# Fitting an antibody to a SWIM-type domain

The site on this SWIM-type domain-containing protein, from a Thermoprotei archaeon, posed a mixed chemical problem: its strands displayed nonpolar side chains beside lysines, while its loops offered aromatic rings, serines and a glutamate. All structures and binding effects described here were computed, and would need confirming by experiment.

Target sequence: MCNLDKAFQKFEECMIKKGKSLSFIKRCRKRLRDVVKVKENMWIVKGRPSLGDWYSAYIVVYIEEKKRYMCSCQSPERAFSGKRRKELCSHVGAVILYNMVHRNEHAY

Starting antibody Fv: VH: QVQLVQSGAEVKKPGSSVKVSCKASGGIFNNYNFGWVRQAPGQGLEWMGVIIPMFRATDYPQRFQGRVTITADESTATAYMELRSLRSDDTAVYYCARWLTPMRPGEYHFYWGQGTLVTVSS VL: DIQMTQSPSSLSASVGDRVTITCRASDMVGSSLNWYQHKPGEAPKLLIYSASNLQTGVPSRFSGSGSGTDFTLTINNLQPEDFATYYCQQHLLVTISFGGGTKVEIK

Structure prediction before any mutation:
């Protein structure tokens, strides 16, 4: 636990460069304790109604061949309401932050 | 109206493999996780693993890692479980189950298939 | 993998009895614990979800308690249809394990 603030600062800088708002960054920080690592490249993010979550749990995966994260709230097959996939939701943001805190840093 | 219909009973020899199918009706296939549970005679329920068809991602308990493969085919709305290197103690009823990939509060139960008896004997 | 230890493995009881079944997790599961009833020839039936919540359609004589690692299923006023095997299950979306089961038999 050398420096938790260092991980948060790095995350904030990365997200701002990606065009994410401070509000988005704050939501990701609030979700950090809700992230559960299942195995390499797979996490569960517990849902929070106070952050707008309809579901009680979300699955986040990292797809090695595509070099990107996906979340069950963003269906690759349009299974959810037919809305197209969103890049980088706050569930994924929370997983990225979780990985920075636990020194499991990989490409984003 | 949700139904999971599994393939019929099988008799297998030790060292062979078995592939049980689980055809789902009702709902959008990729909105669900599919899991497999078995029960040997006189034994309890044993978790075998899950597939998340939305991501083509799987997770298996360590005792089955390397021996089980769970797959899914959206075009036929069917999940599969293959168990390799069969032993006599793999004789059991094998159940598929499904539940929503993102879960709503209060939706924690499996919807179960009817079960498939697999008998492993010489 | 989280191991779930149930006790007792079996018990004998009479109609009208109060029975108590315990489940211990090898690691913290919070309240992500369900109780199932299983009868031969039928699919398992969910009784209790999230440690203490009664599933719709399940009689109120069933109750669950506990959090963290230690959990209890209680059946008050045991009925003829309650003779079955009962399982605890840890269930957080795709993280799943079952206890060894408790068979409740007629005395």
């Amino acid at each position: 636990m050398c420096n938790l603030d260092k991980a948060f600062q790095k995350f904030e800088e990365c997200m701002i460069k990606k065009g994410k708002s401070l509000s988005f960054i704050k939501r990701c920080r609030k979700r950090l304790r809700d992230v559960v690592k299942v195995k390499e490249n797979m996490w569960i993010v517990k849902g929070r109604p106070s952050l707008g979550d309809w579901y009680s749990a979300y699955i986040v995966v990292y797809i090695e061949e595509k070099k990107r994260y996906m979340c069950s709230c963003q269906s690759p097959e349009r299974a959810f309401s037919g809305k197209r996939r969103k890049e980088l939701c706050s569930h994924v943001g929370a997983v990225i932050l979780y990985n920075m805190v636990h020194r499991n840093e990989h490409a984003y | 109206q949700v139904q999971l219909v599994q393939s019929g009973a099988e008799v297998k020899k030790p060292g062979s493999s078995v592939k049980v199918s689980c055809k789902a009706s009702g709902g959008i296939f990729n909105n669900y996780n599919f899991g497999w549970v078995r029960q040997a005679p006189g034994q309890g329920l044993e978790w075998m693993g899950v597939i998340i068809p939305m991501f083509r991602a799987t997770d298996y308990p360590q005792r089955f890692q390397g021996r089980v493969t769970i797959t899914a085919d959206e075009s036929t709305a069917t999940a599969y479980m293959e168990l390799r290197s069969l032993r006599s103690d793999d004789t059991a009823v094998y159940y598929c189950a499904r539940w929503l990939t993102p879960m709503r509060p209060g939706e924690y139960h499996f919807y179960w298939g009817q079960g498939t008896l697999v008998t492993v004997s010489s | 993998d989280i191991q779930m230890t149930q006790s007792p493995s079996s018990l004998s009881a009479s109609v009208g009895d109060r029975v108590t079944i315990t489940c211990r997790a090898s690691d913290m599961v919070g309240s992500s614990l369900n109780w199932y009833q299983h009868k031969p020839g039928e699919a398992p039936k969910l009784l209790i979800y999230s440690a203490s919540n009664l599933q719709t359609g399940v009689p109120s004589r069933f109750s669950g308690s506990g959090s963290g690692t230690d959990f209890t299923l209680t059946i008050n006023n045991l009925q003829p249809e309650d003779f079955a095997t009962y399982y605890c299950q840890q269930h957080l979306l795709v993280t799943i394990s079952f206890g060894g089961g408790t068979k409740v038999e007629i005395k």

Residues were numbered sequentially along each chain, not by an antibody scheme. Initially, heavy CDR-H2 and light CDR-L3 lay across the strands, and heavy CDR-H3 met target Tyr55 and Ser56. Each variant was built from, and compared with, the best design so far, called the incumbent.

## Variant 1

Heavy Ala57 to Lys and heavy Arg104 to Leu replaced residues that grazed target Met42 and rested on target Tyr55, respectively. When the pair was modeled, the complex was destabilized. No reliable binding geometry emerged, so the cause remained unclear.

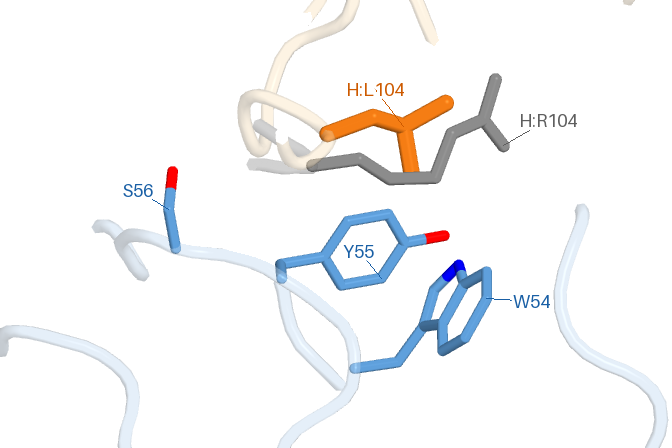
Heavy Arg104 to Leu, with the old side chain gray, the new one orange, and target Trp54, Tyr55 and Ser56 blue. These views use one predicted model apiece and draw its polar contacts as dashes; the text goes by what most predictions agree on, which may be fewer bonds.

## Variant 2

Heavy Thr101 to Arg altered a contact with target Ile59, and light Leu92 to Glu altered contacts with target Val36, Ile44 and Lys46. Predicted binding was severely impaired. The antibody could not be placed with confidence, but putting charges against largely nonpolar surfaces was plausibly costly.

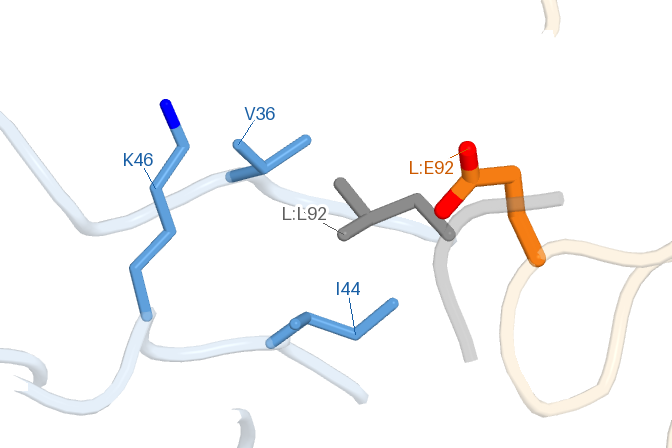
Light Leu92 to Glu beside target Val36, Ile44 and Lys46.

## Variant 3

Heavy Asn31 to Met accompanied heavy Phe55 to His. The asparagine had no persistent partner, whereas the phenylalanine lay against target Ile59, Val61, Met70, Cys71 and Ser72. For computed binding, the pair was very harmful. The new geometry was uncertain, though a smaller, more polar ring probably suited this greasy patch poorly.

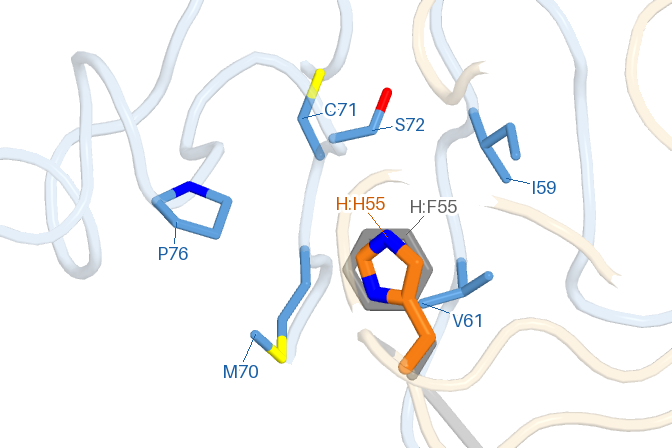
Heavy Phe55 to His among target Ile59, Val61, Met70, Cys71 and Ser72.

## Variant 4

Heavy Arg104 to Tyr changed a neighbor of target Tyr55, while light Thr95 to Phe enlarged a residue that brushed target Val38 and Ile44. The variant's predicted grip was much looser than before. No dependable structure showed whether either ring was responsible.

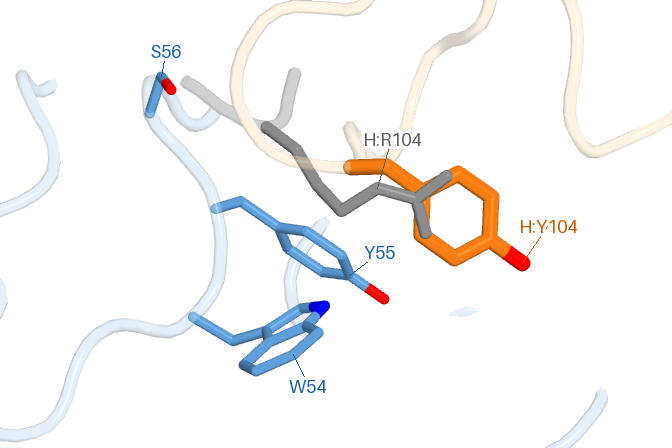
Heavy Arg104 to Tyr near target Trp54, Tyr55 and Ser56.

## Variant 5

Heavy Asn33 to Val, at the fringe of target Ile59, was combined with heavy Arg104 to Leu, against target Tyr55. With both, the modeled association seemed to deteriorate sharply. The contacts were too uncertain to explain why, and the starting design remained the incumbent.

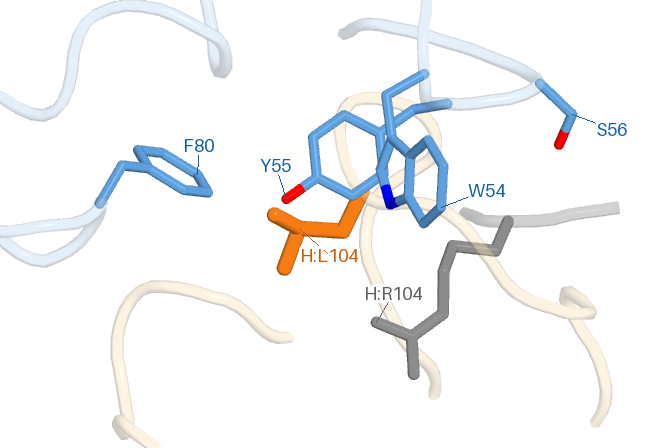
Heavy Arg104 to Leu, overlaid on the earlier design's pose, near target Trp54, Tyr55, Ser56 and Phe80.

## Variant 6

Heavy Thr101 to Val and heavy Pro102 to Asn changed adjacent residues that leaned on target Ile59 and Tyr55, respectively. Predicted binding went up greatly, and both substitutions entered the incumbent.

The valine only skimmed target Ala57, Ile59 and Ser72, and the asparagine stayed against target Tyr55. Heavy Pro105 now also reached that tyrosine, and light Thr95 settled on target Val38. Removing the proline's backbone constraint may have let the loop seat better, although neither substitution was tested alone.

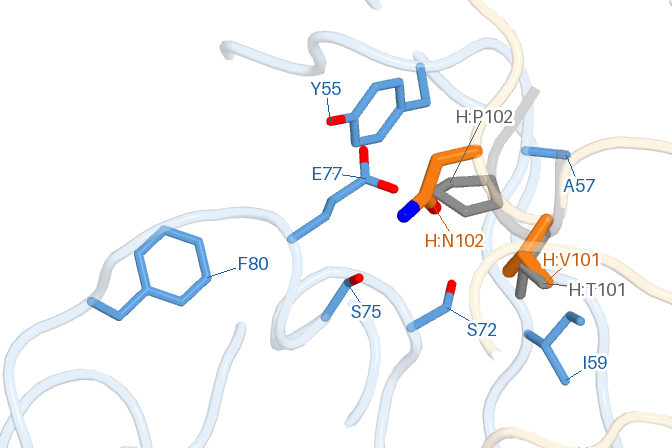
Heavy Thr101 to Val and Pro102 to Asn near target Tyr55, Ala57, Ile59 and Ser72.

## Variant 7

Heavy Asn31 to Ser replaced a residue now hydrogen-bonded to target Glu77, and heavy Phe55 to Val replaced the ring on the patch around target Val61. When these were modeled, the complex was destabilized. The serine found no lasting partner, and the valine reached only target Val61 and Met70. Reduced nonpolar coverage, the missing hydrogen bond, or both could explain the decline.

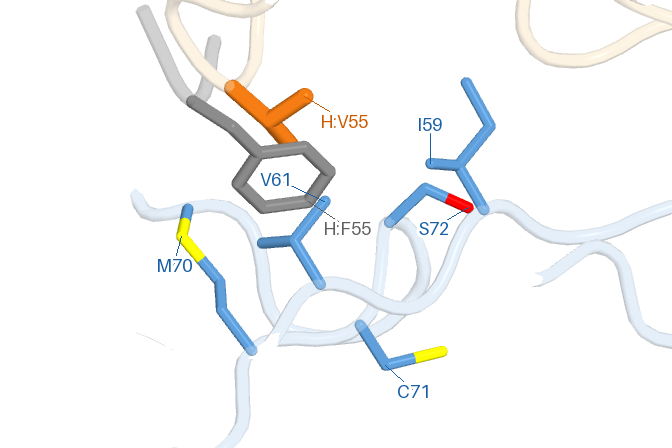
Heavy Phe55 to Val among target Ile59, Val61, Met70, Cys71 and Ser72.

## Variant 8

Heavy Met103 to Gln came with light Gly30 to Asp. The methionine's backbone hydrogen-bonded to target Ser56, while the glycine had no regular contact. Predicted binding was improved, and this variant became the incumbent.

The glutamine kept the backbone bonds, and the aspartate formed a salt bridge with target Lys46. Heavy Arg104 gained a hydrogen bond to the backbone of target Trp54, and heavy Tyr108 gained one to target Ser56, although heavy Pro105 and light Val94 lost packing. The added polar contacts probably outweighed those losses, but the credit belonged to the pair.

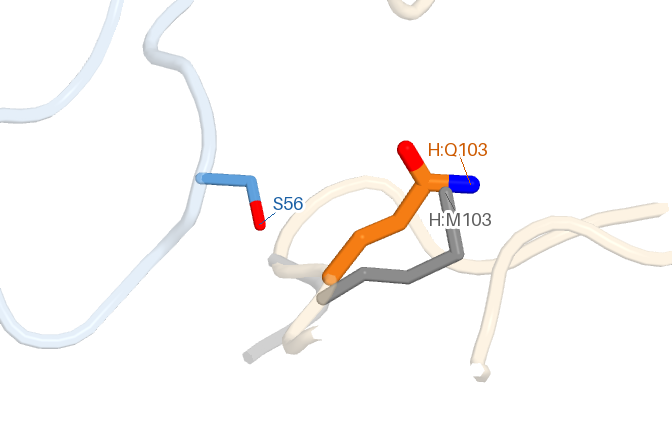
Heavy Met103 to Gln beside target Ser56.

## Variant 9

Heavy Ile52 to Asp changed a residue covering target Met42 and Ile59, and light Leu92 to Arg changed one covering target Val36, Ile44 and Lys46. For computed binding, the combination was very harmful. No trustworthy arrangement was found. Both charges presumably faced nonpolar surfaces, and target Lys46 may also have repelled the arginine.

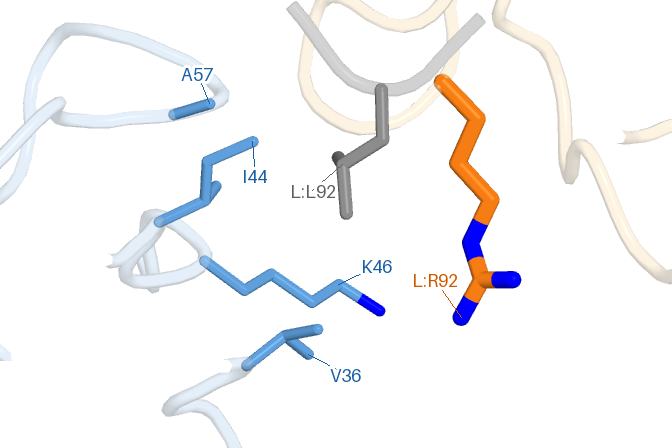
Light Leu92 to Arg near target Val36, Ile44, Lys46 and Ala57.

## Variant 10

Heavy Asn30 to Arg and light Ser31 to Asn involved residues without sustained target contacts. The variant's predicted grip was about as tight as before, and the incumbent was retained. Neither new side chain engaged the target, which probably explained the indifference.

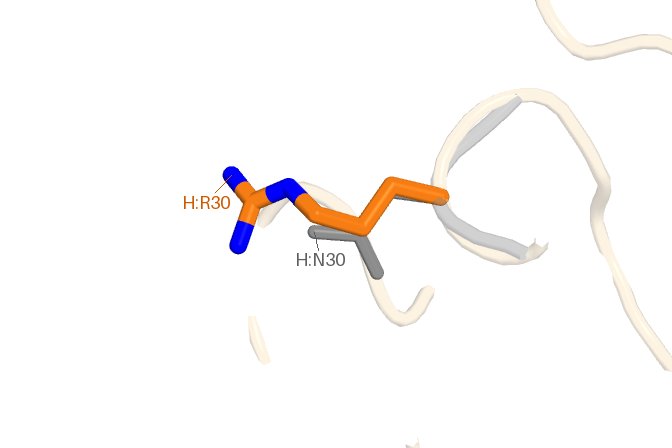
Heavy Asn30 to Arg, with no target residue close enough to draw.

## Variant 11

Heavy Arg104 to Lys was paired with light Val94 to Pro. The arginine lay against target Trp54 and Tyr55 and bonded to the former's backbone; the valine lightly touched target Val38, Met42, Ile44 and Ile59. With this pair, the modeled association seemed to deteriorate.

The lysine kept the packing without the hydrogen bond, and heavy Tyr108 left target Ser56. These losses apparently outweighed the proline's packing against target Val38 and Ile44 and new polar contacts elsewhere with target Lys39 and Ser72.

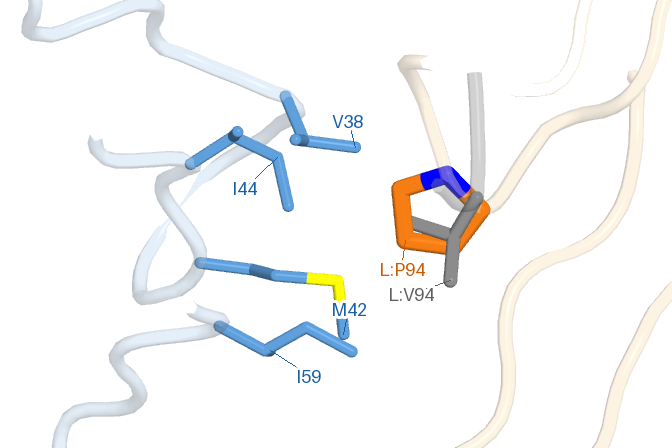
Light Val94 to Pro near target Val38, Met42, Ile44 and Ile59.

## Variant 12

Heavy Arg104 to Lys and heavy Tyr108 to Phe changed the hydrogen-bond partners of target Trp54 and Ser56, respectively. Predicted binding was impaired. The lysine retained only packing against target Tyr55, and the phenylalanine made no stable contact. Conservative as they looked, the substitutions removed guanidinium and hydroxyl groups that likely helped secure the loop.

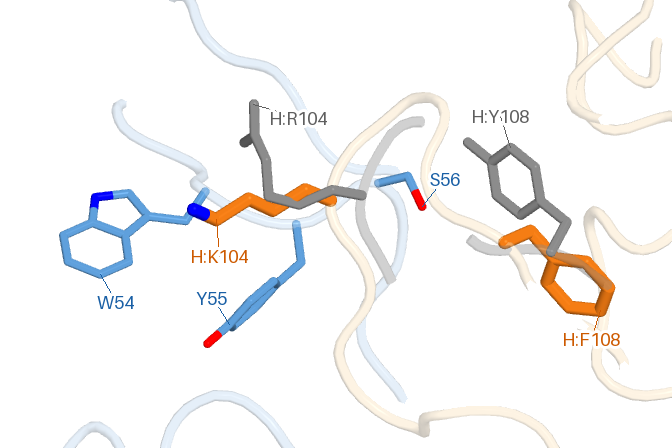
Heavy Arg104 to Lys and Tyr108 to Phe beside target Trp54, Tyr55 and Ser56.

## Variant 13

Heavy Asn102 to Thr altered a contact with target Tyr55, and heavy Tyr108 to Pro replaced a side chain bonded to target Ser56. For expected binding, the pair was very harmful. The threonine touched target Tyr55 and Ser72, but the proline was disengaged, and heavy Arg104 lost its hydrogen bond. Proline's rigidity or threonine's branching may have distorted CDR-H3.

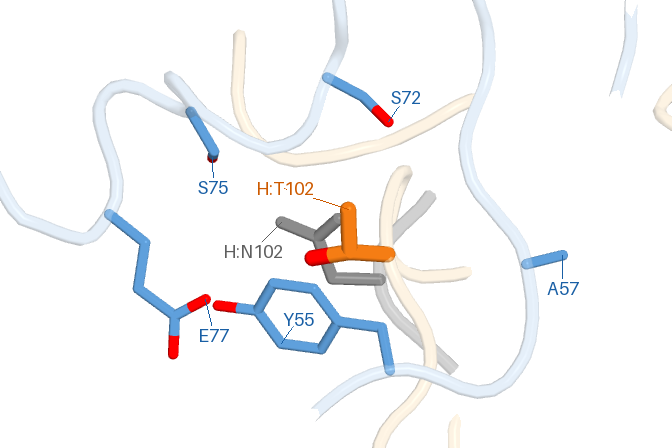
Heavy Asn102 to Thr near target Tyr55, Ala57, Ser72, Ser75 and Glu77.

## Variant 14

Heavy Ala57 to Thr, at the edge of target Met42, accompanied light Leu92 to Ile, over target Val36, Ile44 and Lys46. The variant's predicted grip was looser than before. The threonine met target Met42 more fully, but the isoleucine merely grazed target Ile44, suggesting that shape mattered there as well as hydrophobicity.

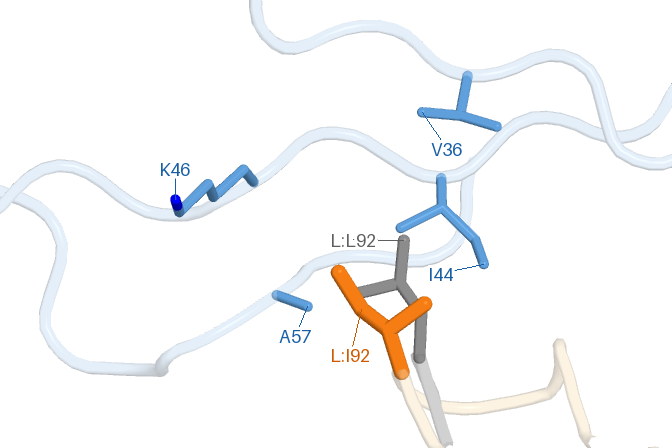
Light Leu92 to Ile near target Val36, Ile44, Lys46 and Ala57.

## Variant 15

Heavy Asn31 to Asp changed a residue now just brushing target Glu77, and heavy Arg104 to Asp changed the partner of target Trp54 and Tyr55. With both, the computed association seemed to deteriorate.

Heavy Asp31 pressed against the like charge of target Glu77. Heavy Asp104 hydrogen-bonded to target Trp54 but lost the aromatic packing, and heavy Tyr108 released target Ser56. Repulsion and lost contacts probably both contributed.

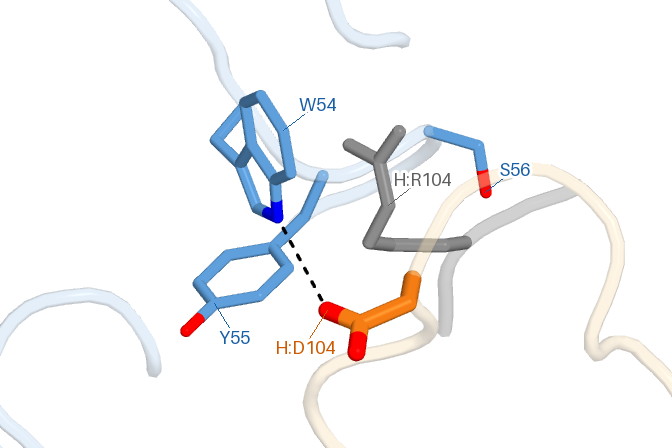
Heavy Arg104 to Asp beside target Trp54, Tyr55 and Ser56.

## What the target asked of a binder

Variant 8 was the best design, predicted to bind far better than the start and modeled with a confident interface. It carried heavy Thr101 to Val, Pro102 to Asn and Met103 to Gln, together with light Gly30 to Asp.

Final sequence: VH: QVQLVQSGAEVKKPGSSVKVSCKASGGIFNNYNFGWVRQAPGQGLEWMGVIIPMFRATDYPQRFQGRVTITADESTATAYMELRSLRSDDTAVYYCARWLVNQRPGEYHFYWGQGTLVTVSS VL: DIQMTQSPSSLSASVGDRVTITCRASDMVDSSLNWYQHKPGEAPKLLIYSASNLQTGVPSRFSGSGSGTDFTLTINNLQPEDFATYYCQQHLLVTISFGGGTKVEIK

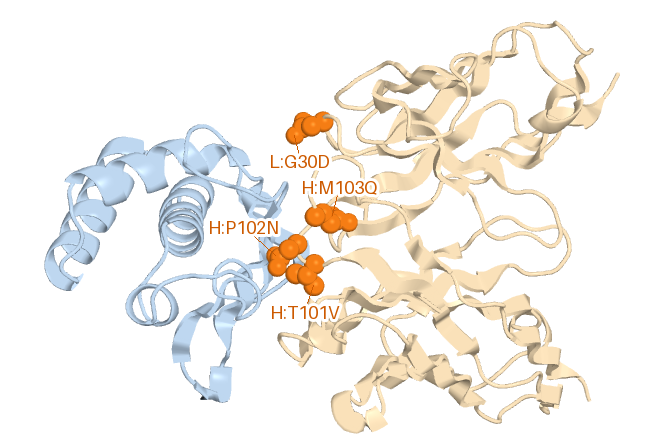
The final complex, with the target pale blue, the binder pale orange, and side chains differing from the start as orange spheres.

The predictions favored nonpolar coverage of the strands: heavy Ile52 on target Met42 and Ile59, heavy Phe55 across the patch around target Val61, light Leu92 on target Val36 and Ile44, and light Leu93 along target Ala57 through Ile59.

Around this core, they favored heavy Val101 with Asn102, and heavy Gln103 with an acidic light Asp30 facing target Lys46. Backbone hydrogen bonds tied heavy Thr58 to target Lys39 and heavy Gln103 to target Ser56. Heavy Arg104 and Tyr108 supplied large side chains able both to pack and to hydrogen-bond along target Trp54 through Ser56.

Because substitutions came in pairs, individual preferences remained inferences. Within that limit, the predictions argued against charging or shrinking the nonpolar core, reshaping light Leu92, replacing heavy Arg104 or Tyr108, and placing an acid beside target Glu77.